Engineer: The target is a MIF4G domain-containing protein from rosids, possibly just one domain of it. The site spans helices and a loop, and the binder is a nanobody.

Target: MSRLAEEKYNRLTSHLIRSCVTPDILKRVTTLIVEKAVLEPTSCPMYAQLCYDIHNKLPKLPPKTMVSGEITFKKVLLNTMQKVFEGTYELSEEIRKMNAPDQKEERIDKERLLKLRNLGNLRFVGELFLKQMIPEKIVHHIVQELLGADKKMCPPDDDLEALSLSQDYRQQA

Starting nanobody: EVQLVESGGGVVQPGGSLRLSCVASRIKFPSWGMAWYRQTPGNQRDWLATIYLGGSTEYADSVKGRFTVSRDNAKNTVYLQMNSLRPEDTALYYCRDEPHEYWGQGTLVTVSS

Folding the sequences together gives this model.
Amino acid sequence: MSRLAEEKYNRLTSHLIRSCVTPDILKRVTTLIVEKAVLEPTSCPMYAQLCYDIHNKLPKLPPKTMVSGEITFKKVLLNTMQKVFEGTYELSEEIRKMNAPDQKEERIDKERLLKLRNLGNLRFVGELFLKQMIPEKIVHHIVQELLGADKKMCPPDDDLEALSLSQDYRQQA
Amino acid sequence: EVQLVESGGGVVQPGGSLRLSCVASRIKFPSWGMAWYRQTPGNQRDWLATIYLGGSTEYADSVKGRFTVSRDNAKNTVYLQMNSLRPEDTALYYCRDEPHEYWGQGTLVTVSS
Repeated sequence: MSRLAEEKYNRLTSHLIRSCVTPDILKRVTTLIVEKAVLEPTSCPMYAQLCYDIHNKLPKLPPKTMVSGEITFKKVLLNTMQKVFEGTYELSEEIRKMNAPDQKEERIDKERLLKLRNLGNLRFVGELFLKQMIPEKIVHHIVQELLGADKKMCPPDDDLEALSLSQDYRQQA
Repeated sequence: EVQLVESGGGVVQPGGSLRLSCVASRIKFPSWGMAWYRQTPGNQRDWLATIYLGGSTEYADSVKGRFTVSRDNAKNTVYLQMNSLRPEDTALYYCRDEPHEYWGQGTLVTVSS
């Protein structure tokens, strides 16, 4: 990472930490980070590093008035990631229903988005696993879902790419 | 829409044990984090324990060592084993699907001296 890129990263990290003063703000910021990490494969390692740094630097937040217990970035991150993963499933269901001839171009565009999101989800989870931010069994669960325990979520071509990514991250750990 | 039903509450003497169950139905995705909370009248719902998909657990200091959370994903059921119960453990106990923010209706535990 160049000196200028590192300086911009440090400013971003500091700004985000100062801005996350309530659980609701933390949830919104976390959602944006996860969405960008999934859609921007080149930046995915940077977003995983950002999550690691926020986890280590963000103080615990006070609970909401009706529920007690500490709110941590790691809990918010994990919950957010499940919601994003489920959104990708909903996209696959939408595509499966697009069978009219006048929907062909729209279907192709959404299939590209689905592939990007499936591989992005797996890539981001793998990067977080390498930083010990997420348990290995959640990585295994995502891989199992992508590889065809439920064909609605992962077209056959994506199965080979998801398997390759999973194997790469396992070798690095 | 997920439906959570707690059971296993009852009356027990101090020092006794109870095992609570939380059965989830109408599930599209297994929850990556299921939690137990309890509530006494006029107070907030207090977090007690969380179990994640894969079996890792977290506990509030007030129950660590006495309570054990476990999960049977094949039955879509989460359990709370409560040992060495005390009168201050008397409360309405709830399970929660953390990512989806769904609550059960609760099961009452009374620890009477």

How do they meet?

Analyst: Every structure and outcome here is a computer prediction, with nothing measured in a lab. Numbering is sequential along each chain. The binder's CDR loops cover the helices around target Leu78, Gln82 and His141, while its framework lies along target Met66 to Ser68.

Engineer: The first trial takes binder proline 99 to tryptophan. That CDR3 proline rests against target Asn79 and Gln82. What happens?

Analyst: A large predicted loss, with no reliable placement of the binder. Tryptophan may be too bulky, or the loop may need proline's rigidity.

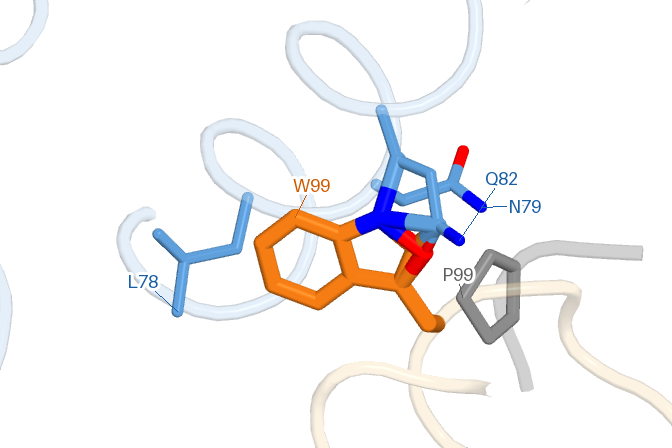
Proline 99 to tryptophan near target Asn79 and Gln82, with the old side chain gray, the new one orange and target residues blue. The close-ups each come from a single predicted structure, whose polar contacts are dashed; the description keeps to bonds found in a majority of the models.

Engineer: What about tryptophan 32 to phenylalanine with glutamate 98 to aspartate? In CDR1, Trp32 covers target Leu78, Met81, Gln82, Phe85, Ile138, His141 and Ile142. Binder Glu98 grazes target Asn79.

Analyst: That is a poorer predicted binder. The aspartate stays peripheral, while the smaller ring gives up target Ile138 and His141. Reduced packing may matter, but neither mutation is isolated.

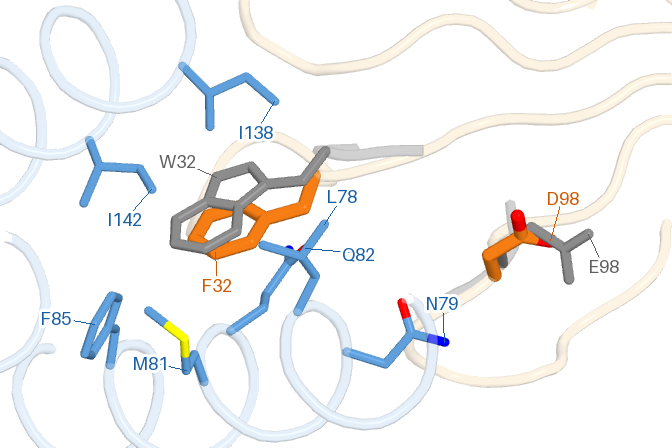
Tryptophan 32 to phenylalanine and glutamate 98 to aspartate, near target Asn79, Gln82 and Phe85.

Engineer: And glutamate 58 to aspartate, where CDR2 makes a salt bridge to target Lys75?

Analyst: The prediction is essentially unchanged, so the starting design remains the current lead. The shorter acid hardly reaches the lysine, suggesting that the bridge contributes little.

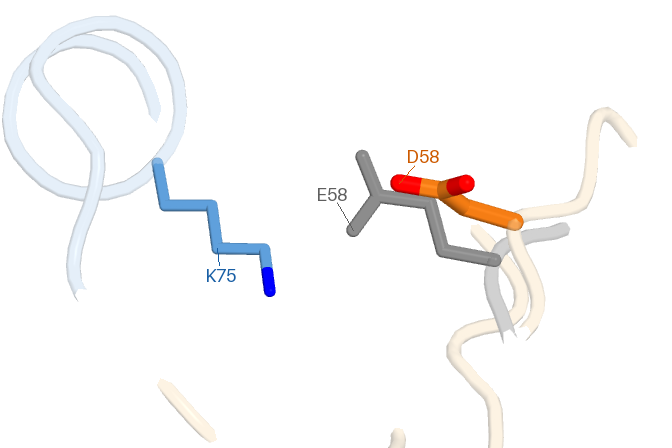
Glutamate 58 to aspartate beside target Lys75.

Engineer: Next come glycine 54 to histidine and proline 99 to glutamine. The CDR2 glycine skims target Lys137, and the proline meets target Asn79 and Gln82.

Analyst: The pair gives a far poorer predicted binder, with no dependable bound arrangement. Removing the proline is again suspect, though the histidine could contribute.

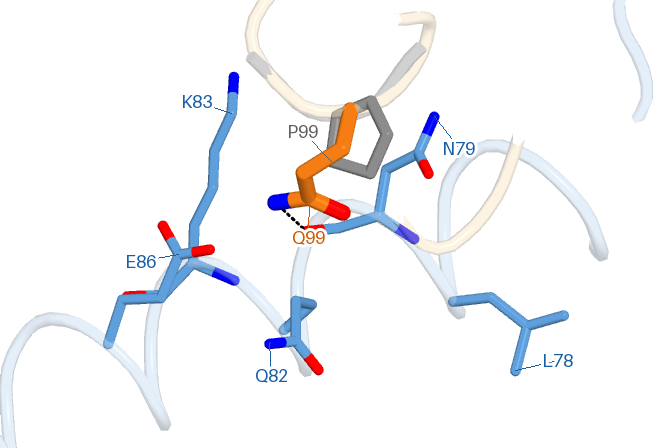
Proline 99 to glutamine near target Asn79, Gln82 and Glu86.

Engineer: How about serine 31 to leucine with tyrosine 52 to glutamate? The serine brushes target Gln82, and the tyrosine leans on target Leu78.

Analyst: A predicted loss. The leucine finds no stable partner, the glutamate only grazes target Lys75, and binder Arg45 loses its backbone bonds to the target loop. A charge probably suits the hydrophobic Leu78 less than a ring does, though either mutation could be responsible.

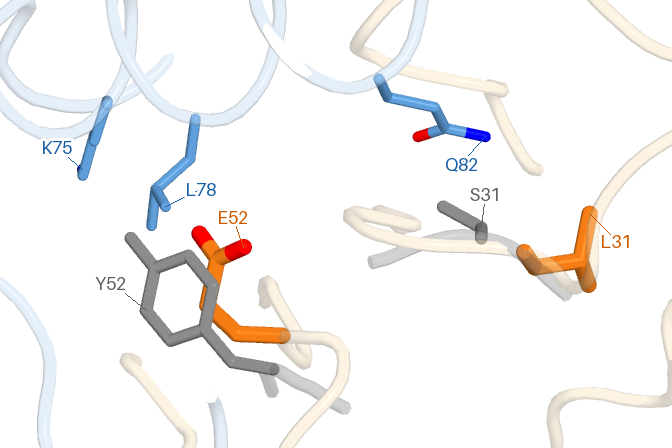
Serine 31 to leucine and tyrosine 52 to glutamate, near target Lys75, Leu78 and Gln82.

Engineer: And serine 31 to asparagine, beside target Gln82, plus leucine 53 to alanine, where CDR2 touches target His141?

Analyst: This too is a poorer predicted binder. Both contacts persist, so they don't explain it.

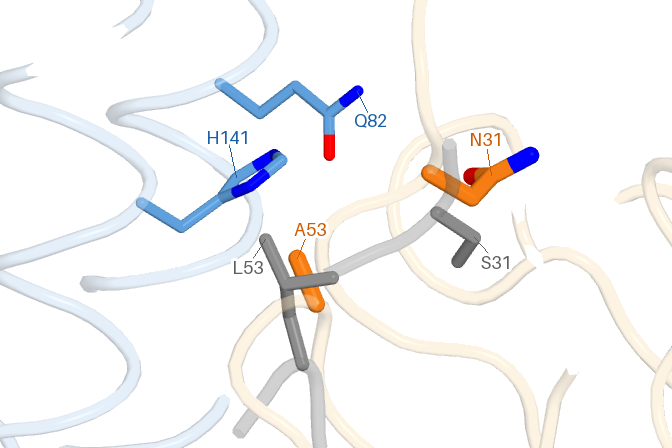
Serine 31 to asparagine and leucine 53 to alanine, near target Gln82 and His141.

Engineer: What does serine 31 to leucine do alone, at the edge of target Gln82?

Analyst: It is enough for a predicted loss. The light touch remains, but binder Trp47 loses its backbone bond to target Ser68. Serine may help shape CDR1.

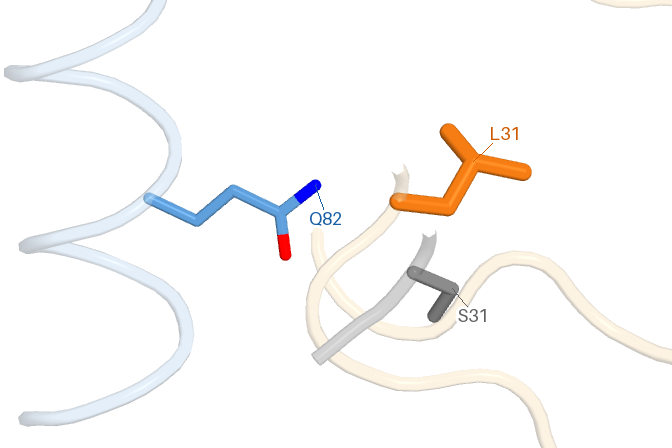
Serine 31 to leucine beside target Gln82.

Engineer: And leucine 53 to threonine, at the contact with target His141?

Analyst: The predicted loss is large, and no trustworthy pose emerges. A short, polar side chain may be unable to replace leucine's hydrophobic packing.

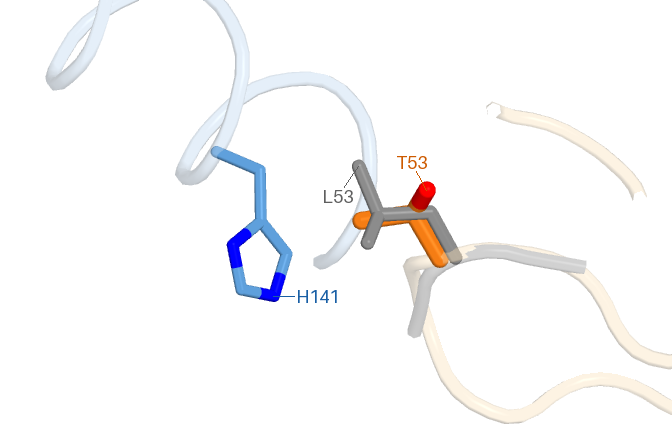
Leucine 53 to threonine beside target His141.

Engineer: Now proline 30 to arginine with tryptophan 32 to phenylalanine. Both old residues make backbone hydrogen bonds to target Gln82, and the tryptophan covers the hydrophobic patch.

Analyst: This is a better predicted binder, and both mutations enter the current lead. Binder Arg30 forms a salt bridge and a backbone hydrogen bond with target Glu145, while the phenylalanine retains much of the patch. The charge pairing plausibly helps, but arginine is not tested alone.

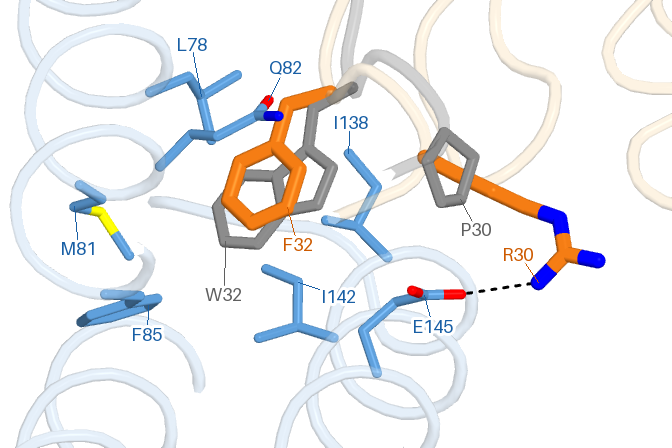
Proline 30 to arginine and tryptophan 32 to phenylalanine, near target Gln82, Phe85 and Glu145.

Engineer: On that lead, what about serine 56 to aspartate? This CDR2 serine just reaches target Ile138.

Analyst: A predicted loss follows. The aspartate skims target Pro135 and Ile138, nonpolar neighbours that probably offer its charge no compensation.

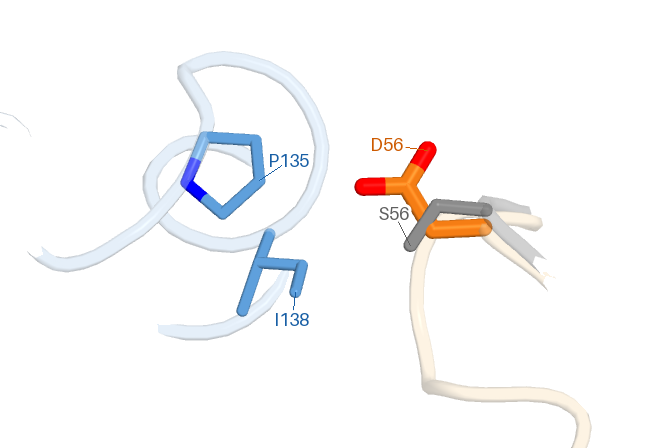
Serine 56 to aspartate near target Pro135 and Ile138.

Engineer: And serine 31 to glycine, where the binder still brushes target Gln82?

Analyst: It makes a poorer predicted binder. That touch survives, and binder Asp97 now bonds to target Gln82 but approaches the like-charged Glu86. Since both larger and smaller replacements lose, serine may be maintaining the loop's conformation.

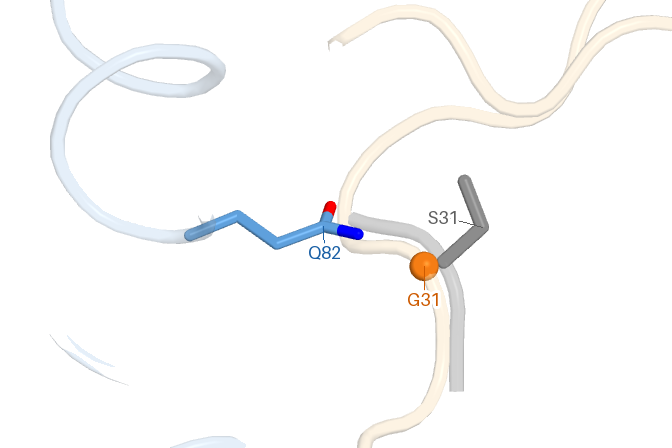
Serine 31 to glycine beside target Gln82.

Engineer: What of tyrosine 52 to phenylalanine, at the ring resting on target Leu78?

Analyst: That brings a predicted loss. The ring keeps its partner and adds target Lys75. The hydroxyl seems useful, though the contacts don't show why.

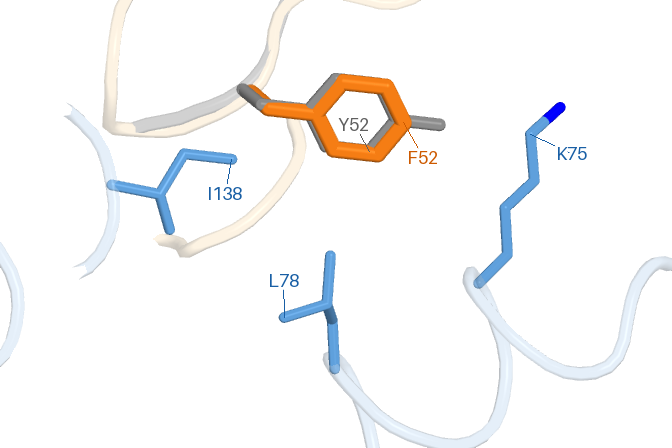
Tyrosine 52 to phenylalanine near target Lys75, Leu78 and Ile138.

Engineer: Next is glycine 33 to isoleucine. This CDR1 glycine has no consistent target contact.

Analyst: The predicted gain is large, and the mutation joins the current lead. Isoleucine nestles against target Lys75 and Leu78, and binder Tyr52 now reaches target Ile138. It probably fills a gap, burying nonpolar surface, and may also stiffen the loop.

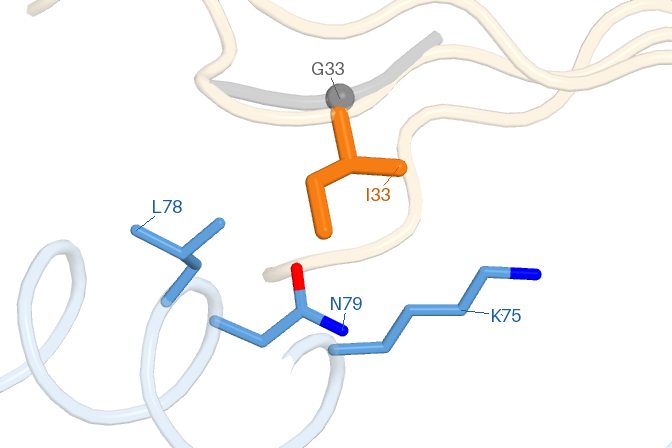
Glycine 33 to isoleucine near target Lys75, Leu78 and Asn79.

Engineer: Then lysine 28 to arginine with isoleucine 33 to glutamine? The lysine lies against target Glu86 and Tyr89 and pairs with Glu90. The isoleucine meets target Lys75 and Leu78.

Analyst: The result is a poorer predicted binder. Arginine retains only target Tyr89. Glutamine hydrogen-bonds to target Asn79 and the Lys75 backbone but leaves Leu78. Those bonds apparently cannot repay the lost bridge and packing, though each mutation's share is unknown.

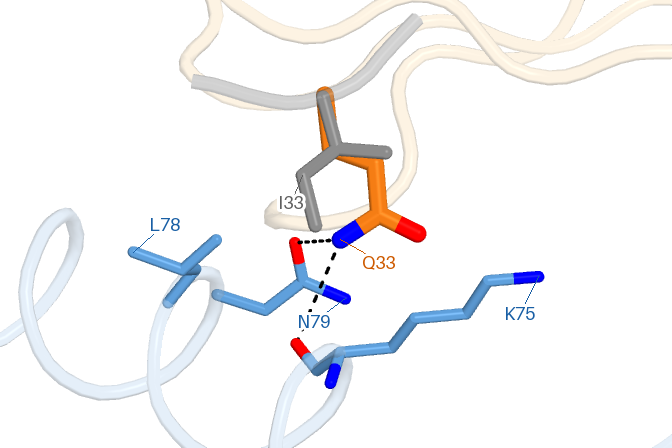
Isoleucine 33 to glutamine near target Lys75, Leu78 and Asn79.

Engineer: How about phenylalanine 29 to tryptophan with proline 99 to serine? The CDR1 ring sits among target Phe85, Glu86, Glu145, Leu146 and Ala149, and the proline against target Asn79 and Gln82.

Analyst: Together they cause a large predicted loss. Tryptophan loses target Phe85 and Ala149, serine hydrogen-bonds to the proline's former partners, and binder Arg30 loses its backbone bond. The bigger ring may fit badly, CDR3 may loosen, or both.

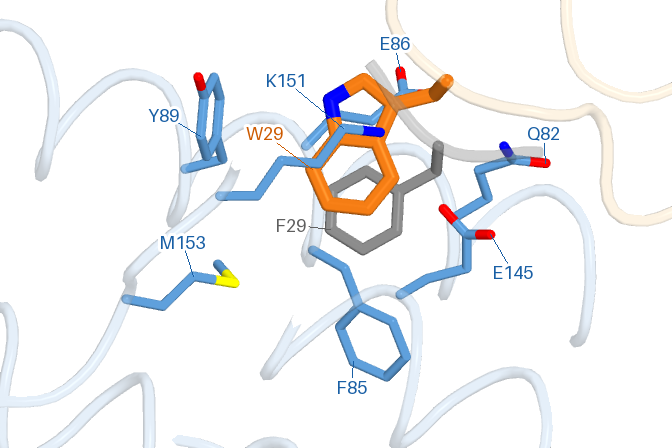
Phenylalanine 29 to tryptophan near target Phe85, Glu86 and Glu145.

Engineer: And leucine 53 to tyrosine? The leucine now touches target Ile138, His141 and Ile142.

Analyst: That is a far poorer predicted binder. Tyrosine trades target Ile142 for Lys137, and binder Lys28 loses its salt bridge. With threonine also losing, this spot seems to favor leucine's particular size and nonpolar shape.

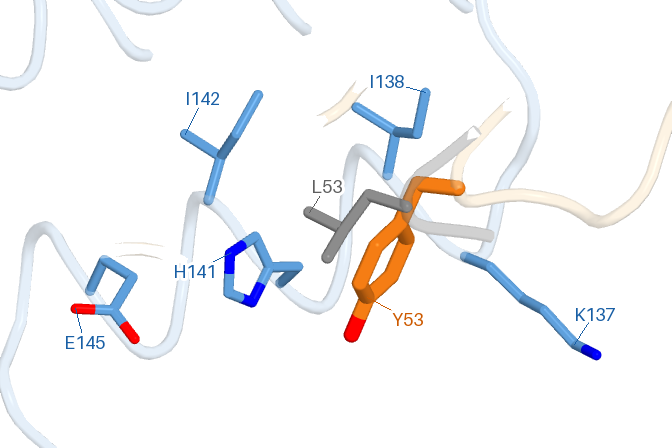
Leucine 53 to tyrosine near target Lys137, Ile138, His141 and Ile142.

Engineer: What about phenylalanine 32 to tryptophan with histidine 100 to threonine? The ring contacts target Met81, Gln82, Phe85 and Ile142, and the CDR3 histidine hydrogen-bonds to target Glu86.

Analyst: It is a predicted loss. Tryptophan keeps those partners and adds a hydrogen bond to target Glu145, but threonine makes no lasting contact, and binder Lys28 loses its bridge. Losing the histidine's bond may matter, though the mutations cannot be separated.

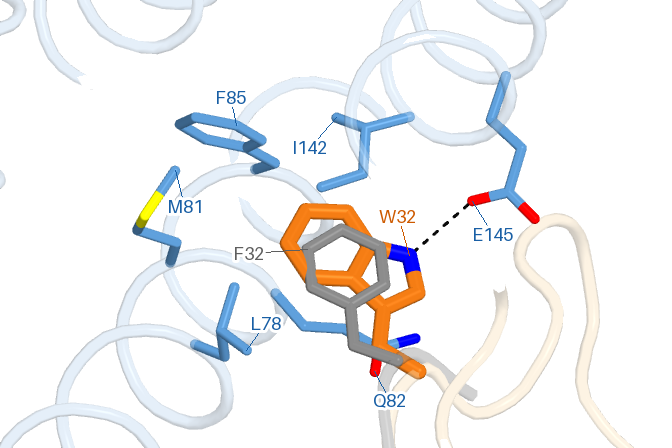
Phenylalanine 32 to tryptophan near target Met81, Phe85, Ile142 and Glu145.

Engineer: Which design comes out best overall?

Analyst: The one carrying proline 30 to arginine, tryptophan 32 to phenylalanine and glycine 33 to isoleucine. It is a far better predicted binder than the start, with a confidently modelled interface.

Final nanobody: EVQLVESGGGVVQPGGSLRLSCVASRIKFRSFIMAWYRQTPGNQRDWLATIYLGGSTEYADSVKGRFTVSRDNAKNTVYLQMNSLRPEDTALYYCRDEPHEYWGQGTLVTVSS

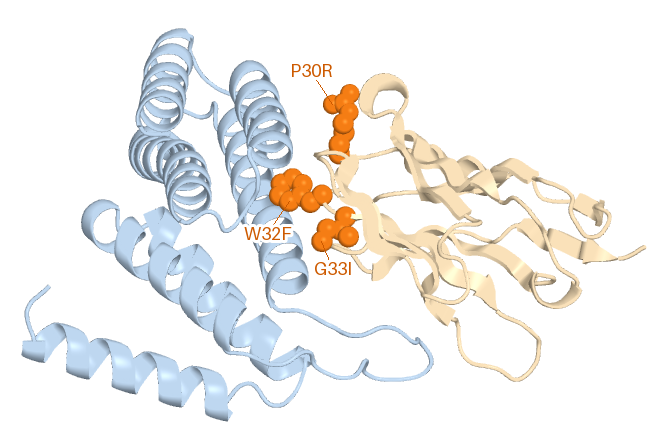
The final complex, with the target pale blue, the binder pale orange and side chains that differ from the start as orange spheres.

Engineer: So what does this target want from a binder?

Analyst: The predictions favor closely fitted hydrophobic side chains on the helices: binder Phe29 and Phe32 around target Phe85, binder Ile33 and Tyr52 on target Leu78, and binder Leu53 against target Ile138, His141 and Ile142. Filling position 33 gives the clearest single gain. Around that core, binder Lys28 and Arg30 supply positive charges for target Glu90 and Glu145, binder His100 bonds to target Glu86, and the framework pairs with the target loop's backbone.

They also favor keeping binder Pro99, Ser31 and the Tyr52 hydroxyl, and avoiding an aspartate at 56 or a small polar or bulky aromatic residue at 53. Designs that trade packing for extra hydrogen bonds come out as poorer predicted binders.